The starting design was an antibody Fv set against a largely helical surface of bovine LDOC1.

Target sequence: MVDELVLLLHALLMRHRALSIENSQLMEQLRLLVCERATLLRQVRPPSCPVPFPETFDGESSRLPEFIVQTASYMLVNENRFCNDAMKVAFLISLLTGEAEEWVVPYIEMDSPILGDYRAFLDKMKQCFGWDDDEEDEDEYEEDDY

Starting design: VH: QVQLQESGPGLVKPSETLSLTCTVSGFSFTIYFNHWVRQAPGKGLEWLGVIFGDGSTNYNTPFTSRLTISVDTSKNQFSLKLSSVTAADTAVYYCARGYFFNLAHWGQGTLVTVSS VL: EIVLTQSPDFQSVTPKEKVTITCRASQSVELQLHWYQQKPDQSPKLLIKHASALLSGIPSRFSGSGSGTDFTLTINSLEAEDAATYYCQQGFDYPLTFGQGTKLEIK

Co-folded model of the target and the binder:
């Protein structure tokens, strides 16, 4: 009875380890295929981009709407270069200068979850750089603290 | 302040594998492109390859058969392995990190000499 | 592969003068052109990203311009500490490539 339980436990532990190794290998293969797909799609697309490369953002609140539109438009027409939200956020950060470049540092240092979530990163930018929502229905929002 | 530090043997014999590790202090790998760049003595900069935080890689064409770049996020490290080295692989090796395709942060570099 | 050709390869310059370094790409890289400074026995340092965006902490005497295939790095009033080798780098397409470098020395 005890010897049989020890043998069973050992077999289960060996199976668990084997499955963990296989899972790790499959995840690596998946990542490689996603990037290979992105590379191949880039080879098929036209060499020129129909949307201009976005301007940098220095933290001037009046320029934030334009920055968001320019970057979104660029990423839409170059979707093969932006495999996931982390790459989209990395692109946005690469365009930051001045005050905005300094602003992002704490989020990077603490590995904020917004770094992997494009929508959340944009929402934080809107909150911090004063996205103007005066043209929205003010009666729906009592706390507009931008 | 991002800090990168290369480590590894400074002397490698011909035909063996050059192996280097870059340790990045205090930062995750989520949005970073992690590069290896080398500079032969008295020469310019040569981009070797990159690994993004998701593990995806891209290598400079002459190195696709010999180069492996990997990441270990639990140790805040990414690594270079260059197989079948020759004297032509003697260089200062830099690790660098950037957002998208600029190289904003650089290690101090480590000289690797390929000699018998 | 996108080849970047810098001009000049070497320049000896008097302090306080204007210095201009050019970088020509073999095909358009749009604005994805970056400039680095490397002082002797030091790592490269990113000066300018996206052709013209100056990084925080870089002196305002440095500026960049250009788009597509023709780019310029300008030092408006050269200081002694600016003696270094300057590289352009394109981030438009893999493989990432550097120019051959421009070495600046003080007369």
């Amino acid at each position: 009875m005890v010897d049989e339980l020890v043998l069973l436990l050992h077999a289960l532990l060996m199976r668990h380890r084997a499955l963990s190794i296989e899972n790790s290998q499959l995840m690596e293969q998946l990542r490689l295929l996603v990037c290979e797909r992105a590379t191949l799609l880039r080879q098929v697309r036209p060499p020129s981009c129909p949307v201009p490369f976005p301007e940098t953002f220095d933290g001037e609140s009046s320029r934030l709407p334009e920055f968001i539109v320019q970057t979104a438009s660029y990423m839409l027409v170059n979707e093969n270069r932006f495999c996931n939200d982390a790459m989209k956020v990395a692109f946005l950060i690469s365009l930051l200068t001045g005050e905005a470049e300094e602003w992002v540092v704490p989020y990077i240092e603490m590995d904020s979850p917004i770094l992997g979530d494009y929508r959340a990163f944009l929402d934080k930018m809107k909150q911090c750089f004063g996205w103007d929502d005066d043209e929205e229905d003010e009666d729906e929002y009592e706390e507009d603290d931008y | 302040q991002v800090q990168l530090q290369e480590s590894g043997p400074g002397l490698v014999k011909p035909s063996e594998t050059l192996s280097l590790t870059c340790t990045v202090s205090g930062f995750s790998f989520t949005i970073y492109f992690n590069h290896w760049v080398r500079q032969a003595p008295g020469k310019g900069l040569e981009w070797l390859g990159v690994i993004f935080g998701d593990g995806s890689t891209n290598y400079n064409t002459p190195f696709t058969s010999r180069l492996t770049i990997s990441v270990d996020t639990s140790k805040n490290q990414f690594s270079l392995k260059l197989s079948s080295v020759t004297a032509a692989d003697t260089a200062v090796y830099y690790c660098a990190r950037g957002y998208f395709f600029n190289l904003a942060h650089w290690g101090q570099g480590t000289l690797v000499t390929v000699s018998s | 592969e996108i080849v970047l050709t810098q001009s000049p390869d070497f320049q000896s310059v008097t302090p306080k003068e204007k210095v201009t370094i050019t970088c020509r790409a073999s095909q358009s890289v749009e604005l994805q052109l970056h400039w680095y400074q490397q002082k002797p026995d030091q790592s490269p340092k990113l000066l300018i990203k996206h052709a013209s965006a100056l990084l925080s902490g870089i002196p305002s005497r440095f500026s960049g311009s250009g788009s597509g295939t023709d780019f310029t790095l300008t030092i408006n009033s050269l200081e002694a500490e600016d003696a270094a080798t300057y590289y352009c780098q394109q981030g438009f397409d893999y493989p990432l490539t550097f120019g051959q470098g421009t070495k600046l020395e003080i007369k």

All structures and binding outcomes described here were computed, not measured. Numbering is sequential along each chain and follows no antibody scheme. Binder residues carry the label VH or VL, and unlabelled residues belong to the target.

VH covered a hydrophobic stretch of the target. VH Ile31 lay against Ala86, Val89, Ala90, Ile93 and Leu115, while VH Phe27 and VH Tyr32 met Ile108. From CDR-H3, VH Tyr99 reached Ile93, Ser94 and Ile108, and VH Phe100 met Phe82 and Phe91. VL Leu31, VL Gln32 and VL His50 gathered around Phe53 in a target loop. Hydrogen bonds tied VH to Asn84 and Asp111, and VL to Tyr74, Arg81, Glu101 and the backbone of Ser94 and Leu96. Each step was built on and compared with the best design so far, called the reference.

Step 1, VH Tyr99Leu, raised predicted affinity and became the reference. Leucine kept the tyrosine's contacts with Ile93 and Ser94 but gave up Ile108, which VH Ile31 picked up. VH Phe100 also gained Met87, although VL His50 lost its hold on Ser94 and Leu95. A smaller aliphatic side chain may fit this helix more comfortably than a long phenolic one.

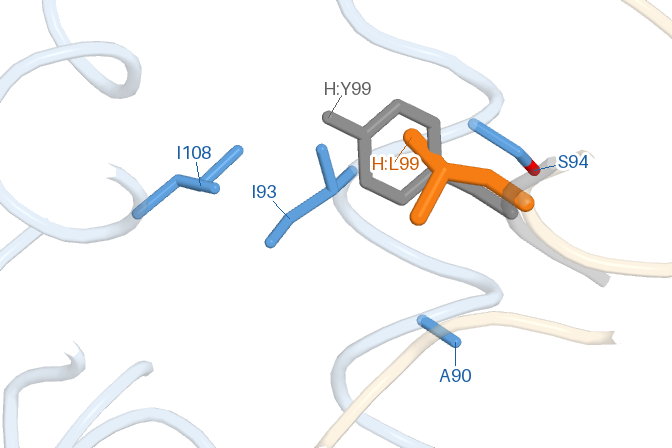
VH Tyr99Leu is shown with the old side chain in gray, the new one in orange, and target Ala90, Ile93, Ser94 and Ile108 in blue. Each close-up shows one of several predicted models, with close polar atoms joined by dashes; only those that persist from model to model count as bonds in the text.

Step 2, VH Asn102His, gave a poorer predicted binder and was dropped. Asparagine had made no lasting contact, whereas histidine rested against Ser94. Contacts shifted both ways elsewhere, and the losses included the hydrogen bonds from VH Asp54 to Asn84 and from the VL Phe92 backbone to Arg81. Accommodating the ring may have cost more than its new contact returned.

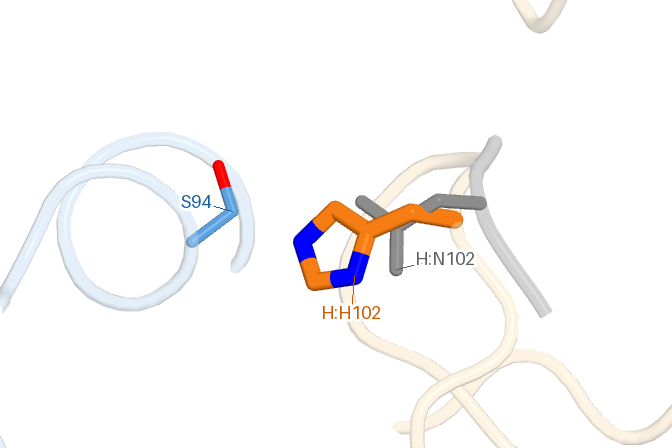
VH Asn102His is shown beside target Ser94.

In step 3, VH Tyr32Phe + VH Asn102Leu + VL Leu31Ala left predicted affinity about the same, so the reference stood. VH Phe32 met Ile108 without needing a hydroxyl, and VL Ala31 still reached Phe53. VH Leu102 added a contact with Ser94, while the backbone hydrogen bond from VL Phe92 to Arg81 disappeared. Small gains and losses could have cancelled.

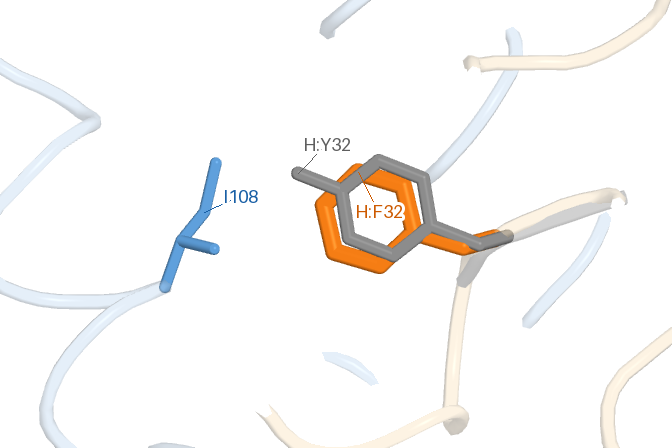
VH Tyr32Phe is shown beside target Ile108.

Step 4, VL Leu31Ile, made no appreciable difference to predicted affinity and was not kept. Both isomers lay against Phe53, suggesting that the position of the branch mattered little. Elsewhere, VH Phe101 replaced VH Phe100 as the partner of Phe91.

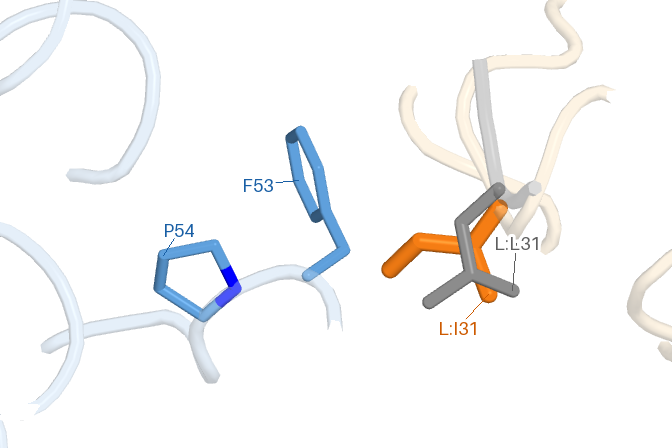
VL Leu31Ile is shown with target Phe53 and Pro54.

Step 5, VL His50Tyr, was expected to enhance affinity slightly and was carried forward. In the reference, histidine had touched only Phe53. Tyrosine kept that contact, extended to Ser94 and Leu95, and hydrogen-bonded to Ser94, while VH Phe100 lost Met87. A larger ring tipped with a hydroxyl plausibly suits a site that offers both hydrophobic surface and a polar partner.

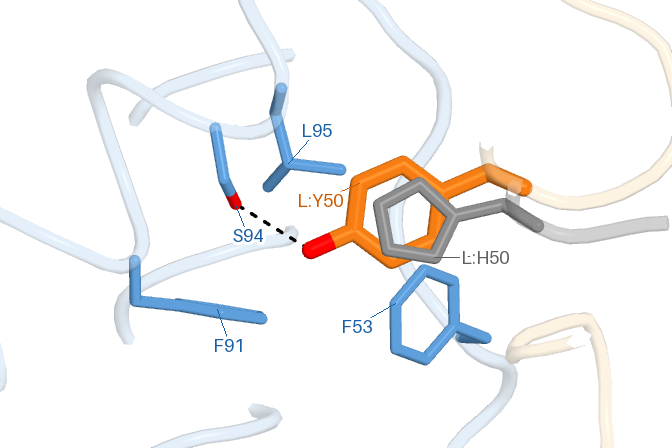
VL His50Tyr is shown among target Phe53, Phe91, Ser94 and Leu95.

With VL Ala53Gln in step 6, predicted affinity held level and the reference stayed. Alanine had only grazed Thr56 and Thr97, and the longer glutamine settled against Thr56. However, VL Lys49 lost its hydrogen bond to the Leu96 backbone and VH Asp54 lost its bond to Asn84, which may have offset the added packing.

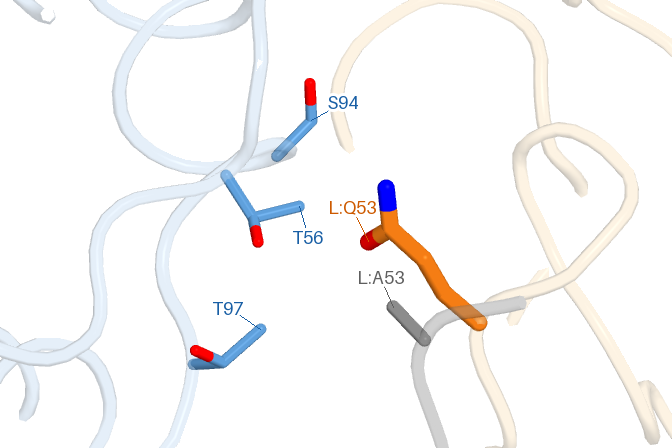
VL Ala53Gln is shown with target Thr56, Ser94 and Thr97.

Step 7 combined VH Gly53Ser + VH Phe101Leu + VL Tyr50His and gave a comparable predicted binder, which was not adopted. VH Ser53, like the glycine, found no steady partner, and VH Leu101 remained at the fringe of Arg81. VL His50 kept Phe53 and bonded to the Ser94 backbone but lost the tyrosine's packing against Ser94 and Leu95. A new hydrogen bond from the VL Gly91 backbone to Arg81 may have compensated.

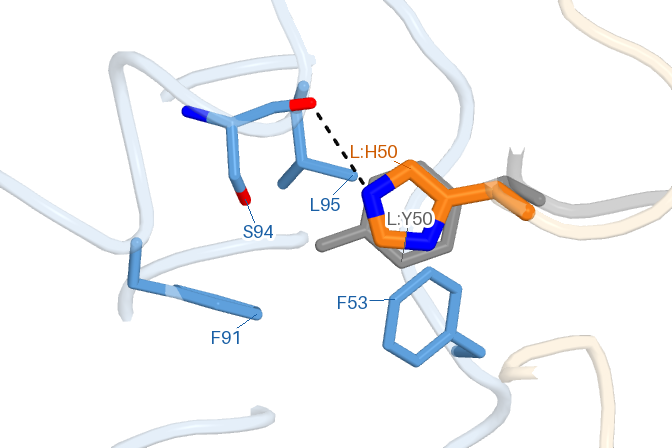
VL Tyr50His is shown with target Phe53, Phe91, Ser94 and Leu95.

Step 8 combined VH Asn34Trp + VH Phe101Pro + VL Tyr50His, and predicted affinity fell sharply, so the set was discarded. Neither VH Trp34 nor VH Pro101 engaged the target, and VL His50 retained only Phe53. The binder shifted on the target, and VL Gln32 lost both Phe53 and its hydrogen bond to Tyr74. A bulky tryptophan or a backbone-restricting proline could have reshaped the loops indirectly, but no single change could be blamed.

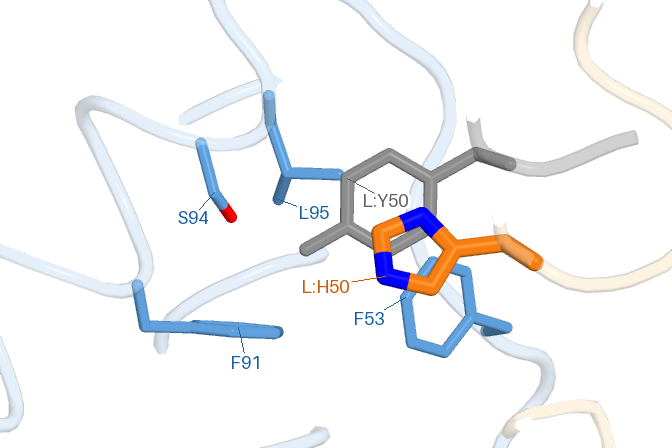
Target Phe53, Phe91, Ser94 and Leu95 are drawn around VL Tyr50His.

Step 9 combined VH Phe101Tyr + VL Leu31Ala + VL Phe92Glu, and predicted affinity rose slightly, bringing all three into the reference. VH Tyr101 still only skimmed Arg81. VL Glu92 kept the hydrogen bond to Arg81, which came from the binder's backbone. VL Ala31 largely withdrew from Phe53, and VL Glu30 moved onto that ring while losing its bond to Tyr74. An acidic side chain near arginine may have helped, but the contacts did not clearly explain the gain.

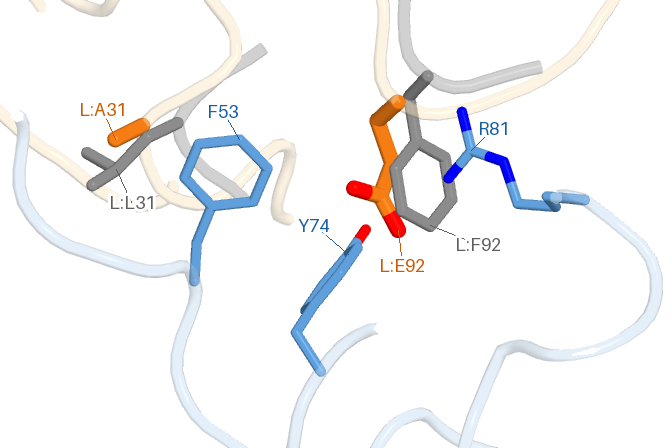
VL Phe92Glu and VL Leu31Ala are shown with target Phe53, Tyr74 and Arg81.

Step 10, VL Tyr50His on its own, was expected to reduce affinity, and tyrosine stayed. Histidine still met Phe53, Ser94 and Leu95, but it lacked the hydrogen bond to Ser94 and the contact that tyrosine by now made with Thr56. VL Gln32 also lost its bond to Tyr74, and a new salt bridge from VL Glu92 to Arg45 did not make up the difference. Together with step 5, this pointed to the value of tyrosine's reach and hydroxyl.

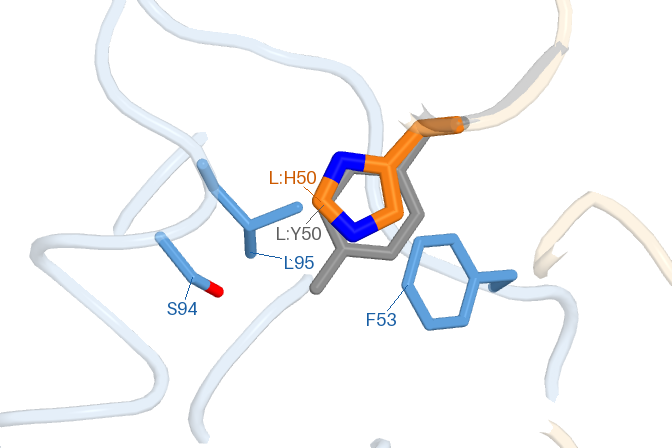
VL Tyr50His is shown with target Phe53, Ser94 and Leu95, with the old binder laid onto the new pose.

In step 11, VL Ala31Gly + VL Glu92Phe + VL Tyr94Leu left predicted affinity essentially unchanged and was set aside. VL Gly31 brushed Phe53 as alanine had, VL Phe92 preserved the backbone bond to Arg81, and VL position 94 had no regular partner before or after. None of the replaced side chains appeared to bear much of the interface.

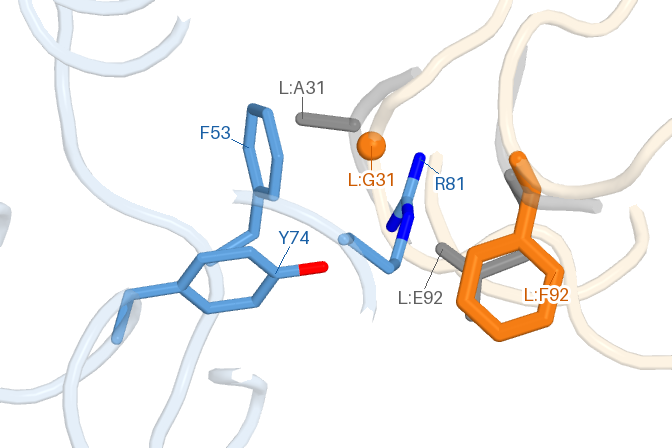
VL Glu92Phe and VL Ala31Gly are shown with target Phe53, Tyr74 and Arg81.

Step 12, VH Tyr32Lys + VH Phe52Tyr + VL Gly91Trp, produced a much poorer predicted binder and was rejected. VH Lys32 scarcely reached Ile108, where the aromatic ring had rested. VH Tyr52 kept Met87 but lost Ala86, and VL Trp91 lacked the glycine's backbone bond to Arg81. Placing a charge beside hydrophobic Ile108 was a plausible cost, although contacts weakened at all three sites.

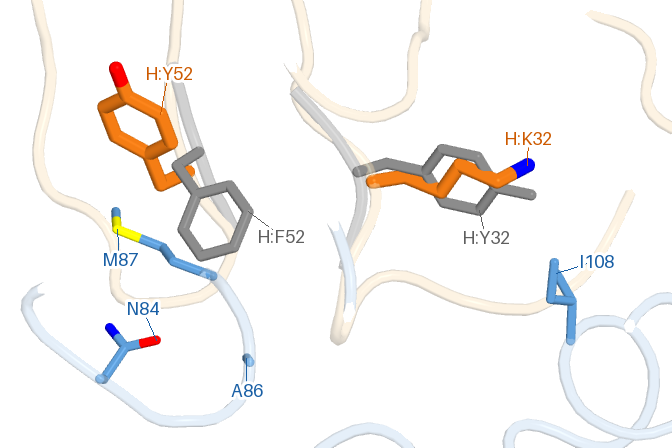
VH Phe52Tyr and VH Tyr32Lys are shown with target Asn84, Ala86, Met87 and Ile108.

After VL Glu92Val in step 13, predicted affinity was about the same, and glutamate was retained. Valine made the same backbone hydrogen bond to Arg81. Because an uncharged residue served about equally well, the glutamate's charge seemed an unlikely explanation for the gain in step 9.

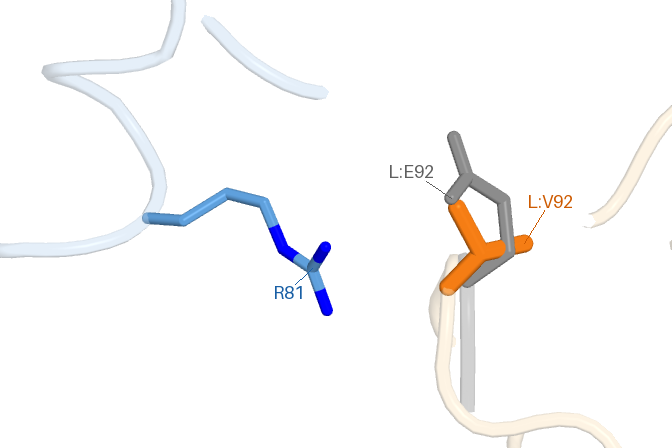
VL Glu92Val is shown beside target Arg81, with the old binder laid onto the new pose.

Step 14, VH Ser28Tyr + VH Phe100Tyr + VL Tyr50Asn, was expected to reduce affinity greatly and went no further. VH Tyr28 touched Asp111 but lost the serine's hydrogen bond to it. VH Tyr100 still met Phe82 and Phe91, though it brought a hydroxyl into nonpolar surroundings. VL Asn50 held only Phe53, giving up Thr56, Ser94 and Leu95. That retreat agreed with earlier evidence for tyrosine, but its share of the loss could not be separated from the others.

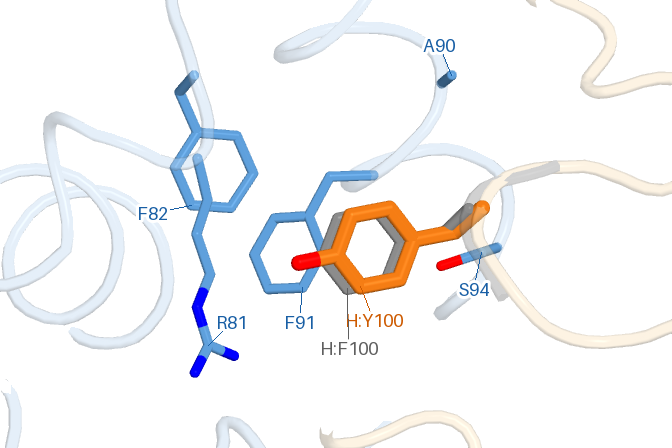
VH Phe100Tyr is shown among target Arg81, Phe82, Ala90, Phe91 and Ser94.

In step 15, VH Gly26Arg + VH Phe27Tyr + VL Gly91Trp roughly matched the reference in predicted affinity and did not replace it. VH Arg26 formed a salt bridge with Glu109 where glycine had no partner, and VH Tyr27 kept Ile108 and Glu109. This time VL Trp91 preserved the backbone bond to Arg81 and leaned on both Arg81 and Phe53, so tryptophan there was not always harmful. The extra contacts brought no net gain, perhaps partly because charged groups must shed water to pair.

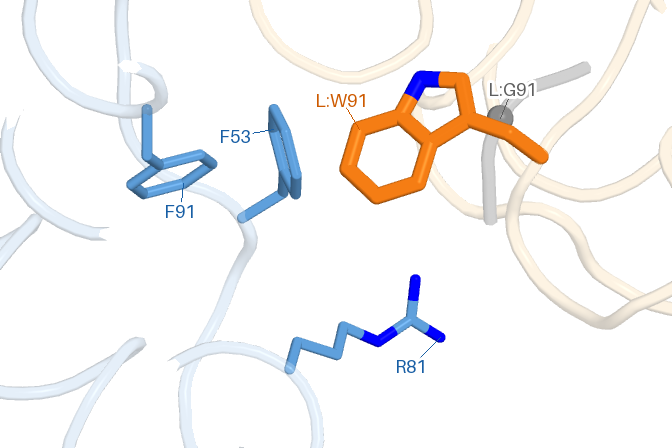
VL Gly91Trp is shown with target Phe53, Arg81 and Phe91.

Step 16, VL Glu30Asp, had little effect on predicted affinity and was not kept. The shorter acid nearly lost touch with Phe53. VL Asp93 gained a salt bridge with Arg45, while VH Thr30 and VH Asp54 lost their hydrogen bonds to Asp111 and Asn84, in what looked like an even trade.

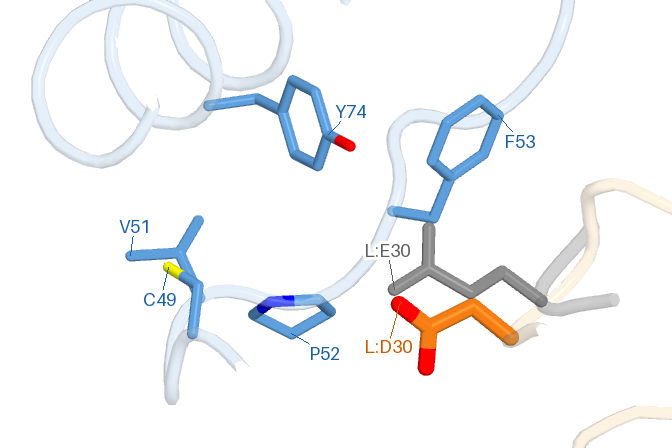
VL Glu30Asp is shown with target Cys49, Val51, Pro52, Phe53 and Tyr74.

VH Tyr101Trp, in step 17, gave a similar predicted binder and left the reference in place. Tryptophan had only a glancing contact with Arg81, as tyrosine, phenylalanine and leucine had before it. The larger ring apparently found no more target surface to cover.

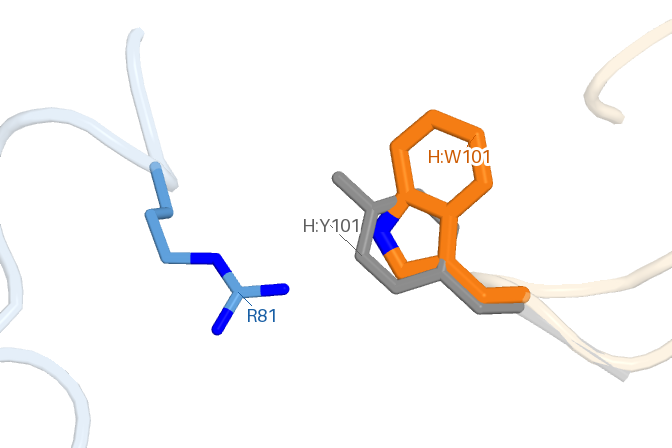
VH Tyr101Trp is shown beside target Arg81.

Step 18, VL Ala51Gly, was neutral for predicted affinity and was not adopted. Neither residue made a sustained contact with the target. Although it sat next to VL Tyr50, the methyl group seemed dispensable.

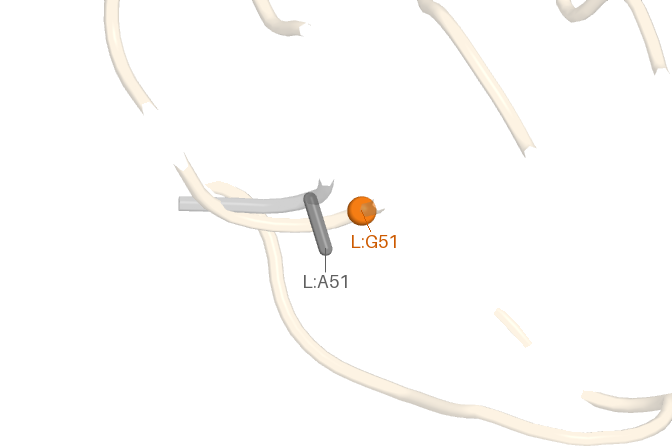
VL Ala51Gly is shown with no target residue close enough to be drawn.

Step 19 combined VH Leu99Val + VH Asn102Ser + VL Glu30Met, and predicted affinity hardly moved, so the reference stood. VH Val99 kept Ala90 and Ile93 but lost Ser94, from which VH Ser102 also fell away, while VH Phe100 gained it. VL Met30 spread beyond Phe53 to Cys49, Pro52 and Tyr74. This broader hydrophobic contact may have balanced losses from the shorter VH side chains, or each change may have mattered little.

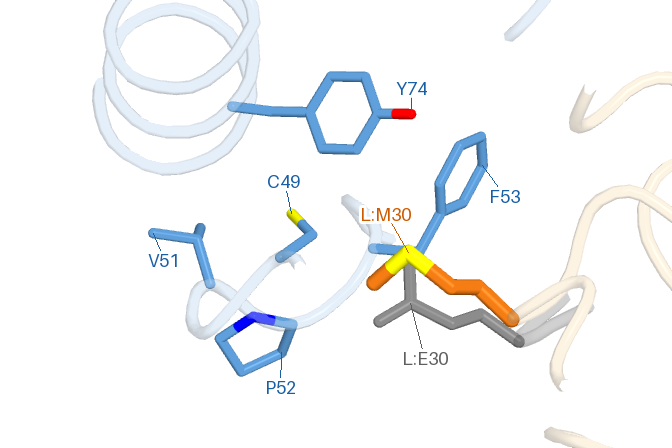
VL Glu30Met is shown with target Cys49, Val51, Pro52, Phe53 and Tyr74.

The best design overall was the reference established in step 9, carrying VH Tyr99Leu + VH Phe101Tyr + VL Leu31Ala + VL His50Tyr + VL Phe92Glu. It was a far better predicted binder than the starting design, and its interface was modelled with confidence.

Final design: VH: QVQLQESGPGLVKPSETLSLTCTVSGFSFTIYFNHWVRQAPGKGLEWLGVIFGDGSTNYNTPFTSRLTISVDTSKNQFSLKLSSVTAADTAVYYCARGLFYNLAHWGQGTLVTVSS VL: EIVLTQSPDFQSVTPKEKVTITCRASQSVEAQLHWYQQKPDQSPKLLIKYASALLSGIPSRFSGSGSGTDFTLTINSLEAEDAATYYCQQGEDYPLTFGQGTKLEIK

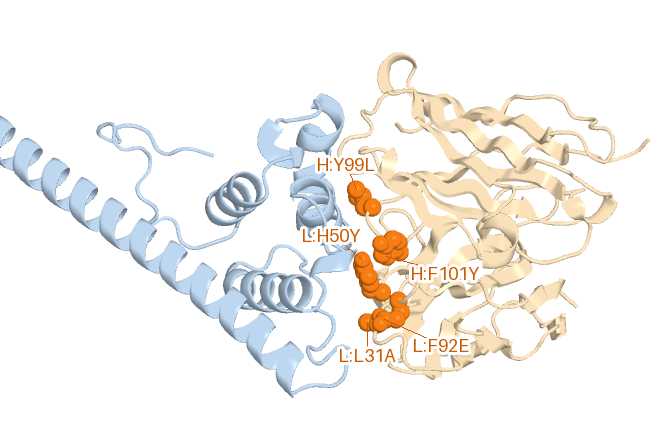
The whole final complex is shown with the target in pale blue, the binder in pale orange, and side chains that differ from the start as orange spheres.

The predictions favored a binder that covered the target's hydrophobic helices with well-fitted nonpolar side chains. The clearest preferences, each supported by a single change, were leucine over tyrosine at VH 99, against Ala90, Ile93 and Ser94, and tyrosine over histidine at VL 50, where it spanned Phe53 and Leu95 and bonded to Ser94. The best design also retained VH Ile31 against Val89 and Leu115, aromatic rings at VH 27 and VH 32 on Ile108, VH Phe52 on Ala86 and Met87, and VH Phe100 on Phe82 and Phe91, though none of these was varied alone.

Around that core, the favored design used polar groups: VH Ser28 and VH Thr30 for Asp111, VH Asp54 for Asn84, VL Gln32 for Tyr74, and VL Lys49 for the backbone of Ser94 and Leu96. Arg81 was held by the backbone of VL 91 and VL 92, and side-chain identity appeared to matter less at VL 31, VL 92 and, proline aside, VH 101.

The predictions argued against histidine at VH 102 or VL 50. With less certainty about the individual culprits, they also disfavored combinations that put lysine beside Ile108, introduced tryptophan at VH 34 with proline at VH 101, or shortened VL 50 to asparagine while placing tyrosines at VH 28 and VH 100. On the whole, they rewarded a good fit around Ile93 and Ser94 more than extra contacts at the rim.